# Designing a minibinder for a DUF177 domain-containing protein

The starting design is a 70-residue helical minibinder set against a DUF177 domain-containing protein from Verrucomicrobiota, possibly a single domain of it. All structures and shifts in binding described here are computed predictions, with no measurement behind them.

Target sequence: MKIKTASLSAEPFRVKEILQPAILGLNEPAAHAKDPIAIDLTLYLVDDLVVGSGRVETAVELQCGRCCRWLDWPIRLPDFQLRIRPPLPLWIDLTPFIREDILLALPMVAVCDERTAKGCFTDGIRALSETDVQQSIHGRDIWGILERFERNR

Starting design: NKSIEEIEKEVPEDEKRRFEKILKAIEKIRAAKEGSPEYYMYLELLERLLEGASPELIEKIIEVVKLLSQ

A model of the two together, with the target as the first chain:
Amino acid sequence: MKIKTASLSAEPFRVKEILQPAILGLNEPAAHAKDPIAIDLTLYLVDDLVVGSGRVETAVELQCGRCCRWLDWPIRLPDFQLRIRPPLPLWIDLTPFIREDILLALPMVAVCDERTAKGCFTDGIRALSETDVQQSIHGRDIWGILERFERNR
Amino acid sequence: NKSIEEIEKEVPEDEKRRFEKILKAIEKIRAAKEGSPEYYMYLELLERLLEGASPELIEKIIEVVKLLSQ
Repeated sequence: MKIKTASLSAEPFRVKEILQPAILGLNEPAAHAKDPIAIDLTLYLVDDLVVGSGRVETAVELQCGRCCRWLDWPIRLPDFQLRIRPPLPLWIDLTPFIREDILLALPMVAVCDERTAKGCFTDGIRALSETDVQQSIHGRDIWGILERFERNR
Repeated sequence: NKSIEEIEKEVPEDEKRRFEKILKAIEKIRAAKEGSPEYYMYLELLERLLEGASPELIEKIIEVVKLLSQ
């Protein structure tokens, strides 16, 4: 989702769009992006700073960590915010900002509600299905990333 | 030695939201199986969040990661 920077001013610029679930780039076996992503944002350009706020709504499918059933998991971000500092590109891509907040809103482990008629298994069925995943050509880790930024100041 | 809460107090006010997002990304990475798709997905997210961070914020994140490595 791209916006011309020249279209922005101190006046409110409304962005009300439906994005494809594929923008989430979910490549994990326990999560599926299936629902459209509804965004309703207002953008401003003030002193070369782009400021945006609004709401983001979608849902994903998450596999229950106990019973392996697929759950509809609503994601509602009523206080979505973004800021873009100069230098500003000719086109601003909103997609990365939306993707970030949705991915960070996913739970560490999804579990089904035991209130359902079928219930979730409580016998400690462990998710033993592990997927072998090919490694990158080198061991990227948190510290390796941080060292690059420490030197760049 | 400082706690993570004390480090957060030293984060610039306009970057506290980013600090919280970075901490959450780190938590996701540490919980993910190394080498899994989710591990690399959250590493990429961490990299993006750091690209927008001030040098002061990066310094605070380094302090947090050092604490977590103990």

Binder helix 2 runs from target Gln81 and Asp101 past Leu104 to Met108, and also touches Ile142. Helix 3 meets both the target helix carrying Glu100, Leu103 and Leu104 and the one carrying Ile142, Ile145 and Phe149. Helix 4 covers target Trp143, Leu146 and Phe149. Each round makes changes to the reference, the best design so far.

Round 1. With I29M and E47Q, the design is predicted to bind about as well as the start, which remains the reference. Binder position 29 leaves target Ile142, while Gln47 gives up a salt bridge to target Arg148 and only grazes Ile145 and Phe149. That bridge therefore seems dispensable.

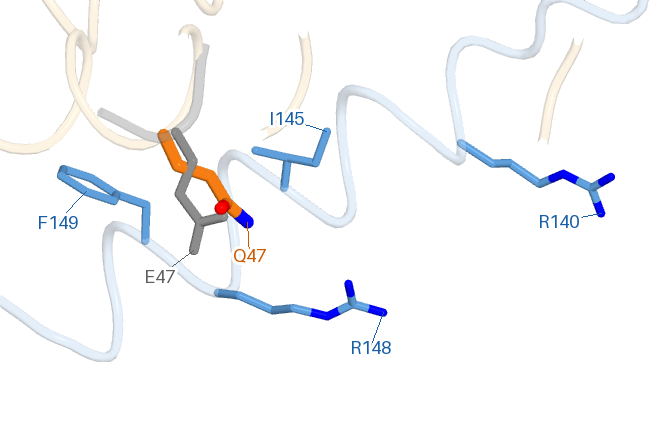
E47Q near target Ile145, Arg148 and Phe149, with the old side chain gray, the new one orange and target residues blue. Here and below, any dashes link polar atoms that lie close in one sampled model; the discussion ignores those that don't recur across predictions.

Round 2. Y39I with I58L is predicted to bind worse and is dropped. Binder Tyr39 hydrogen-bonds to the backbone of target Arg140, whereas isoleucine has no hydroxyl and rests on target His138 instead. Binder Leu58 still meets target Phe149, so the lost bond is the more visible suspect.

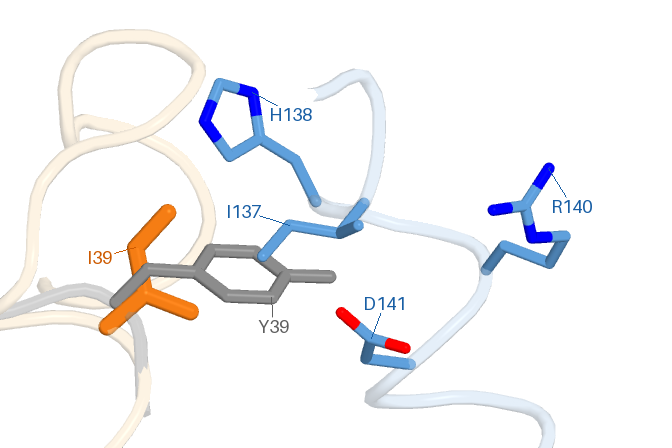
Y39I beside target His138 and Arg140.

Round 3. A variant carrying Y42W and L49Q is predicted to bind worse. Binder Trp42 stays on target Leu103 but loses the tyrosine's hydrogen bond to that residue's backbone. Binder Gln49 gains a bond to target Glu100, apparently without making up the difference. The reference stands.

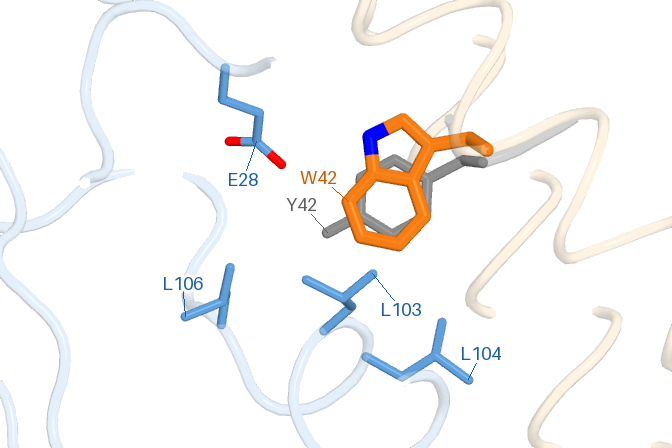
Y42W beside target Leu103, Leu104 and Leu106.

Round 4. K24F, Y39R and L43Y give a design predicted to bind far worse, and none is kept. In the reference, these positions respectively touch target Leu104, bond to the Arg140 backbone, and lie against Asp141, Ile142 and Ile145. The variant cannot be placed reliably on the target, so crowding by the larger residue at 43 is only a guess.

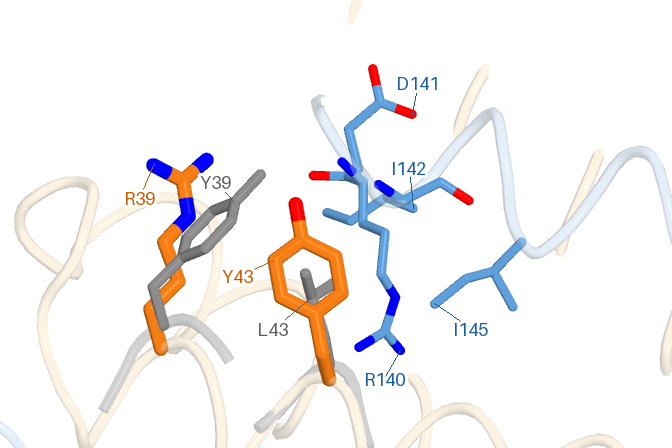
L43Y and Y39R laid onto the reference pose, near target Arg140, Ile142 and Ile145.

Round 5. With K28M and E38S, the design is predicted to bind better and becomes the reference. Binder Glu38 sits close to target Glu28, two negative charges side by side. Serine removes that repulsion, and both its side chain and backbone hydrogen-bond to the glutamate. Binder Met28 stays on target Met108 but forfeits the lysine's bond to the Leu106 backbone. Charge relief is the likelier benefit, though neither change is tested alone.

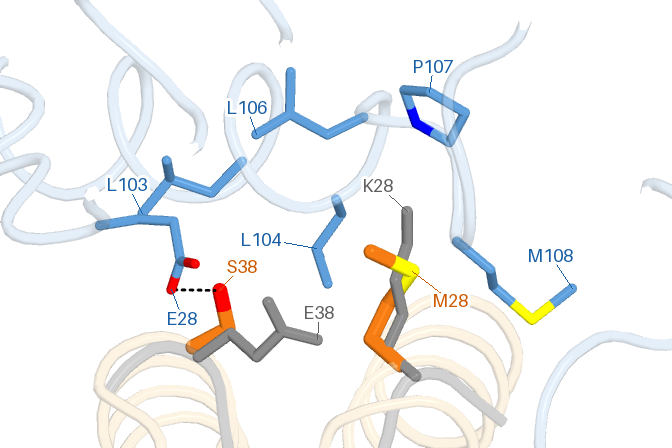
K28M and E38S with target Glu28, Leu106 and Met108.

Round 6. The pair E44W and I62N is predicted to bind far worse and is discarded. Binder Trp44 settles on target Arg99, which the glutamate only skims. Binder Asn62 hydrogen-bonds to target Glu150 but abandons Trp143 and Leu146, and binder Tyr42 loses its packing against target Leu103 and Leu104. The loss of nonpolar contact plausibly outweighs the gains.

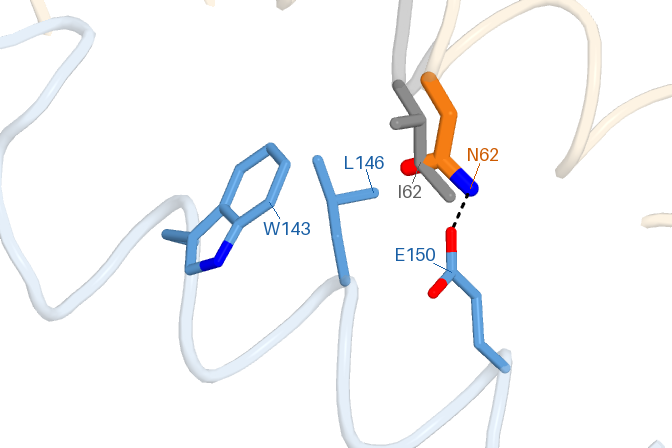
I62N beside target Trp143, Leu146 and Glu150.

Round 7. K24R with E34P is predicted to bind better, and both are carried forward. Like the lysine, binder Arg24 lies against target Leu104, but its guanidinium group also donates hydrogen bonds to the backbone of Leu104 and Leu106, which may anchor helix 2. Binder Pro34, at a loop position previously without steady contact, brushes target Gln134, Gln135 and Ile137 and might stiffen its loop.

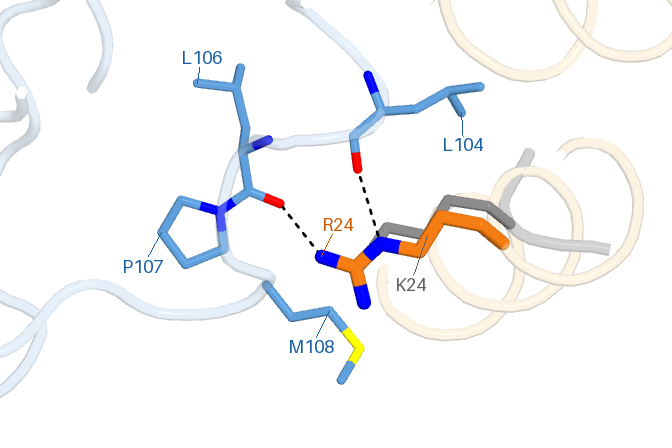
K24R beside target Leu104 and Leu106.

Round 8. After I29E and E47P, the design is predicted to bind far worse, so the reference holds. Binder Glu29 leaves the nonpolar target Ile142, and binder Pro47 keeps target Ile145 but loses Arg148 and Phe149. The binder shifts, breaking its hydrogen bonds to target Glu28 and Arg140. Since milder changes here are tolerated in round 1, the likely causes are proline distorting helix 3, the new charge at 29, or both.

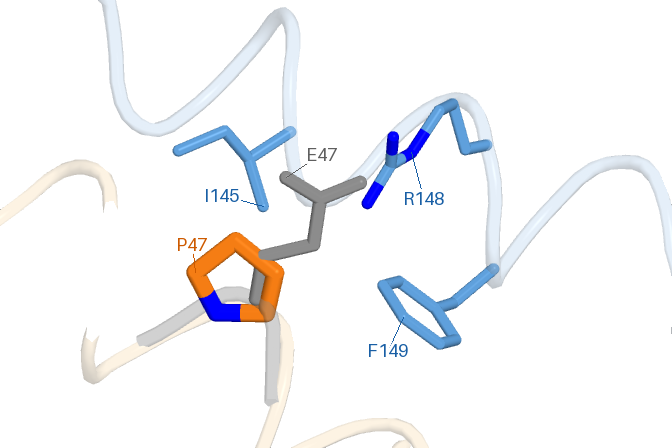
E47P beside target Ile145, Arg148 and Phe149.

Round 9. The combination of R17K, A25M and E47W is predicted to bind far worse and is set aside. In the reference, binder Arg17 bonds to target Asp79 and Gln81, binder Ala25 grazes target Leu104, and binder Glu47 pairs with target Arg148. Shorter reach at 17 or added bulk at 25 and 47 could be responsible, but no trustworthy complex emerges to show which.

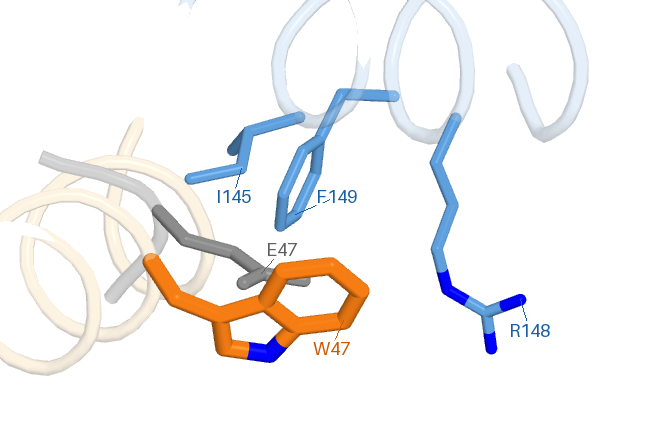
E47W with target Ile145, Arg148 and Phe149.

Round 10. L46Y with R48E is predicted to bind worse and is not kept. Binder Tyr46 retains target Ile142, adds a bond to its backbone and reaches Ile145, though binder Leu43 loses its own contact with Ile142. Binder Arg48 lies on target Pro96 and forms a salt bridge with Glu100. Glutamate does neither and may be repelled.

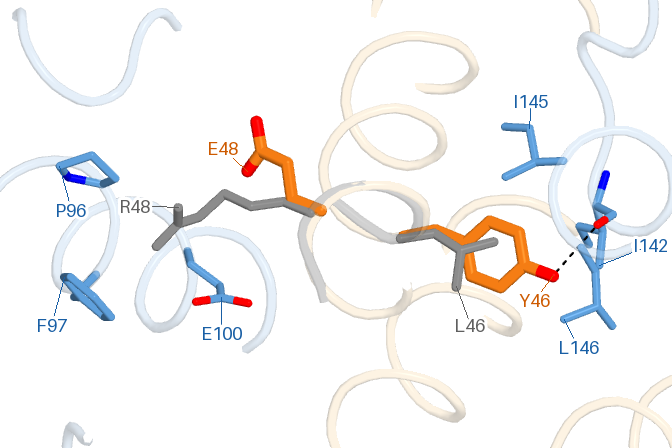
L46Y and R48E with target Pro96, Glu100, Ile142 and Ile145.

Round 11. With K21R and L50F, the design is predicted to bind worse, leaving the reference in place. Both residues gain partners: binder Arg21 pairs with target Glu100 as well as Asp101, and binder Phe50 adds target Ile145 to Leu146 and Phe149. However, binder Asp14 and Arg17 lose links to target Arg85, Asp79 and Gln81, so the larger side chains may unsettle that edge of the interface.

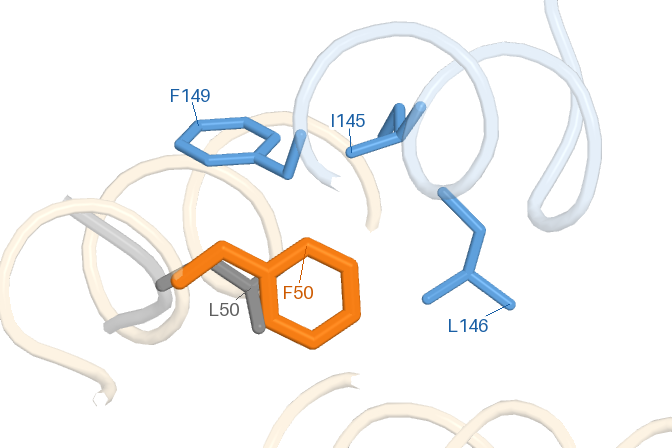
L50F beside target Ile145, Leu146 and Phe149.

Round 12. L46V and R48K yield a variant predicted to bind worse, which is dropped. Binder Val46 still touches target Ile142, but Lys48 has no steady hold on target Pro96 or Glu100. Positive charge alone seems insufficient at 48, although the smaller valine may share the blame.

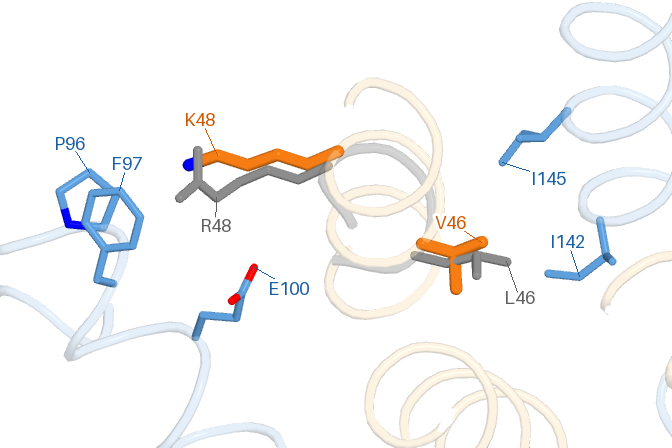
R48K and L46V with target Pro96, Glu100 and Ile142.

Round 13. E59D with S69N leaves predicted binding essentially unchanged, and the reference stays. Binder Asp59 forms a salt bridge with target Arg153, which the glutamate only skims, while position 69 loses a faint contact with target Trp143. A bridge to the target's last, probably mobile, residue may be worth little.

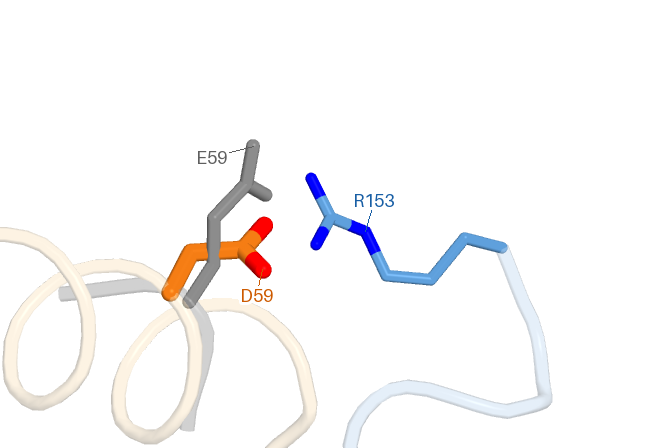
E59D beside target Arg153.

Round 14. A design with L45Y and R48V is predicted to bind far worse and is discarded. Binder Leu45 nestles among target Glu100, Leu103 and Leu104, where tyrosine may not fit, and valine cannot reproduce the salt bridge of binder Arg48. Both readings are tentative, because the variant finds no dependable placement.

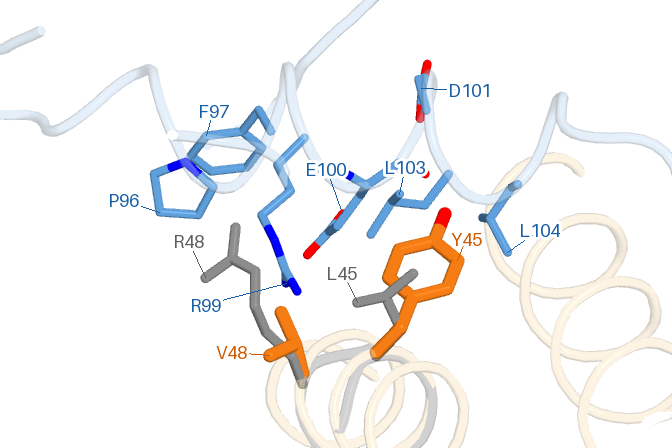
L45Y and R48V laid onto the reference pose, near target Pro96, Glu100, Leu103 and Leu104.

Round 15. With E15Q and I62L, the design is predicted to bind about the same, and neither change is adopted. Binder residue 15 only grazes target Arg85 in either form. Binder Leu62 loses target Trp143 but keeps Leu146 and Glu150, suggesting some latitude among nonpolar side chains here.

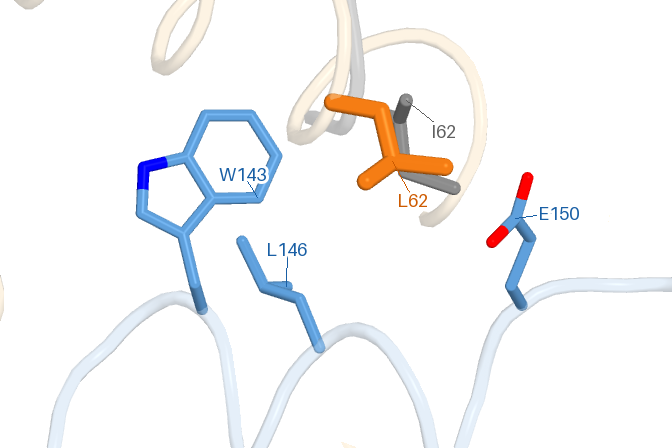
I62L beside target Trp143, Leu146 and Glu150.

Round 16. L49K with I58N is predicted to bind worse and goes no further. Binder Lys49 makes salt bridges to target Glu100 and Asp101, where leucine has only slight contact, but binder Asn58 nearly lets go of target Phe149. Contacts elsewhere with target Arg85, Met108 and Ile142 also disappear. As in round 3, new polar bonds at 49 do not guarantee a gain.

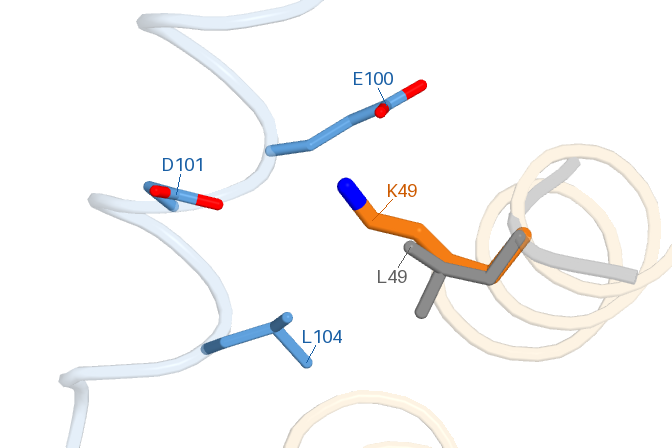
L49K beside target Glu100, Asp101 and Leu104.

Round 17. E27W and K66L produce a design predicted to bind far worse, so the reference remains. Binder position 27 rests on target Met108, and position 66 on target Trp143, both before and after. The contacts do not explain this result.

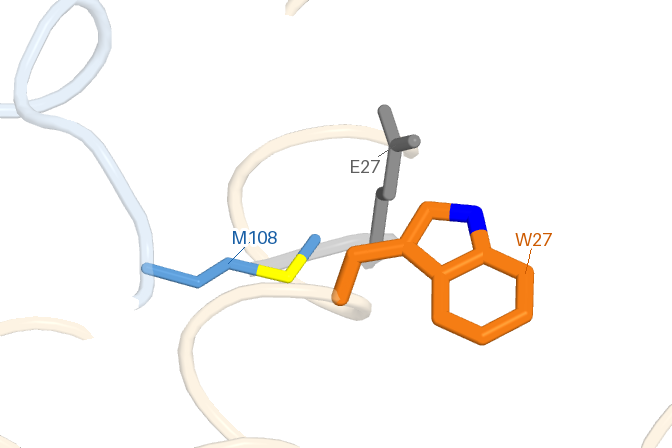
E27W beside target Met108.

Round 18. With Y42F and L45N, the design is predicted to bind far worse and is dropped. Binder Phe42 keeps target Leu103 and Leu104 but lacks the hydroxyl that bonds to the Leu103 backbone. Binder Asn45 bonds to the backbone of target Glu100 yet loses Leu103, and puts a polar amide in a largely nonpolar spot. Either change could be costly.

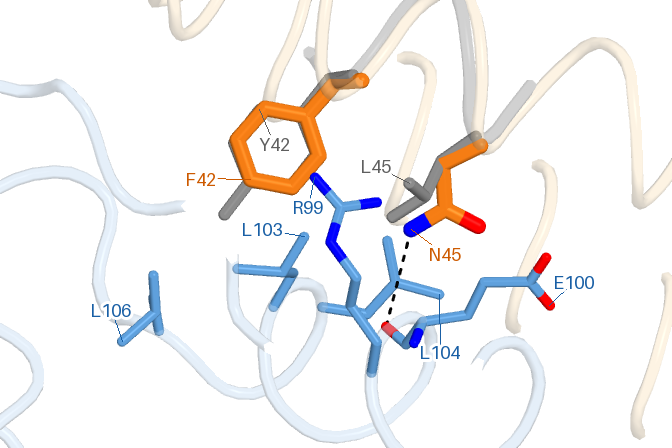
L45N and Y42F with target Glu100, Leu103 and Leu104.

Round 19. The combination of L45I, E59D and I62V is predicted to bind better and becomes the reference. Binder Ile45 keeps target Glu100, Leu103 and Leu104. Binder Val62 retains only target Trp143, and binder Asp59 has no steady partner this time. Elsewhere, binder Glu15 gains a salt bridge to target Arg85. The beta-branched side chains may fit more snugly, but the contacts do not single out a cause.

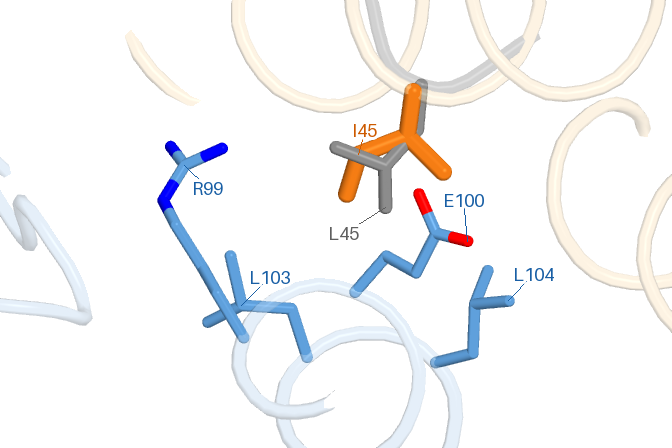
L45I beside target Glu100, Leu103 and Leu104.

The round 19 design is the best overall and is predicted to bind far better than the start, with a confidently modelled interface. It carries K24R, K28M, E34P, E38S, L45I, E59D and I62V.

Final design: NKSIEEIEKEVPEDEKRRFEKILRAIEMIRAAKPGSPSYYMYLEILERLLEGASPELIDKIVEVVKLLSQ

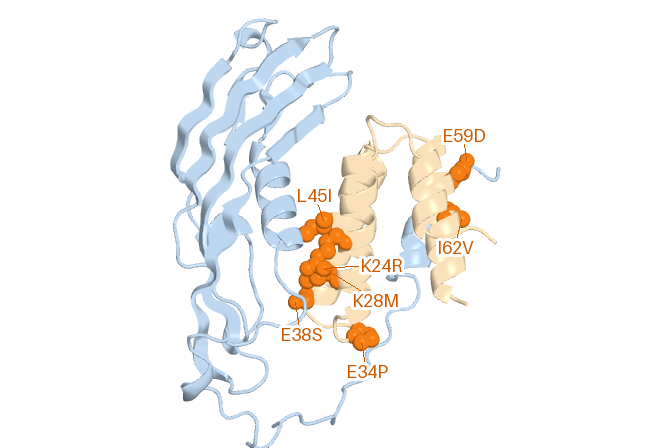
The whole final complex, with the target pale blue, the binder pale orange and the side chains that differ from the start as orange spheres.

The predictions favor a binder that covers two nonpolar patches on this target. Target Leu103 and Leu104 are covered by binder Met41, Tyr42 and a medium-sized aliphatic residue at 45. The target helix from Ile142 to Phe149 takes aliphatic side chains at binder positions 26, 29, 43, 46, 50, 58, 61, 62 and 65, with isoleucine, leucine or valine all tolerated at 62.

Around these patches, the favored designs hydrogen-bond to the target backbone through binder Arg24, Tyr39 and Tyr42. They meet the acidic target residues Asp79, Asp101 and Glu100 with binder Arg17, Lys21 and Arg48 respectively, and offer target Glu28 a small, neutral hydrogen-bond donor at binder position 38.

Because changes always come in groups, the verdict on any one position is an inference. Still, the predictions argue against an acid at binder position 38, replacing Arg48 or either backbone-bonding tyrosine, polar residues at 45, 58 or 62, and proline in the middle of helix 3. They also discourage new aromatic bulk at the interface: every variant that introduces it is predicted to bind worse, even when it gains contacts.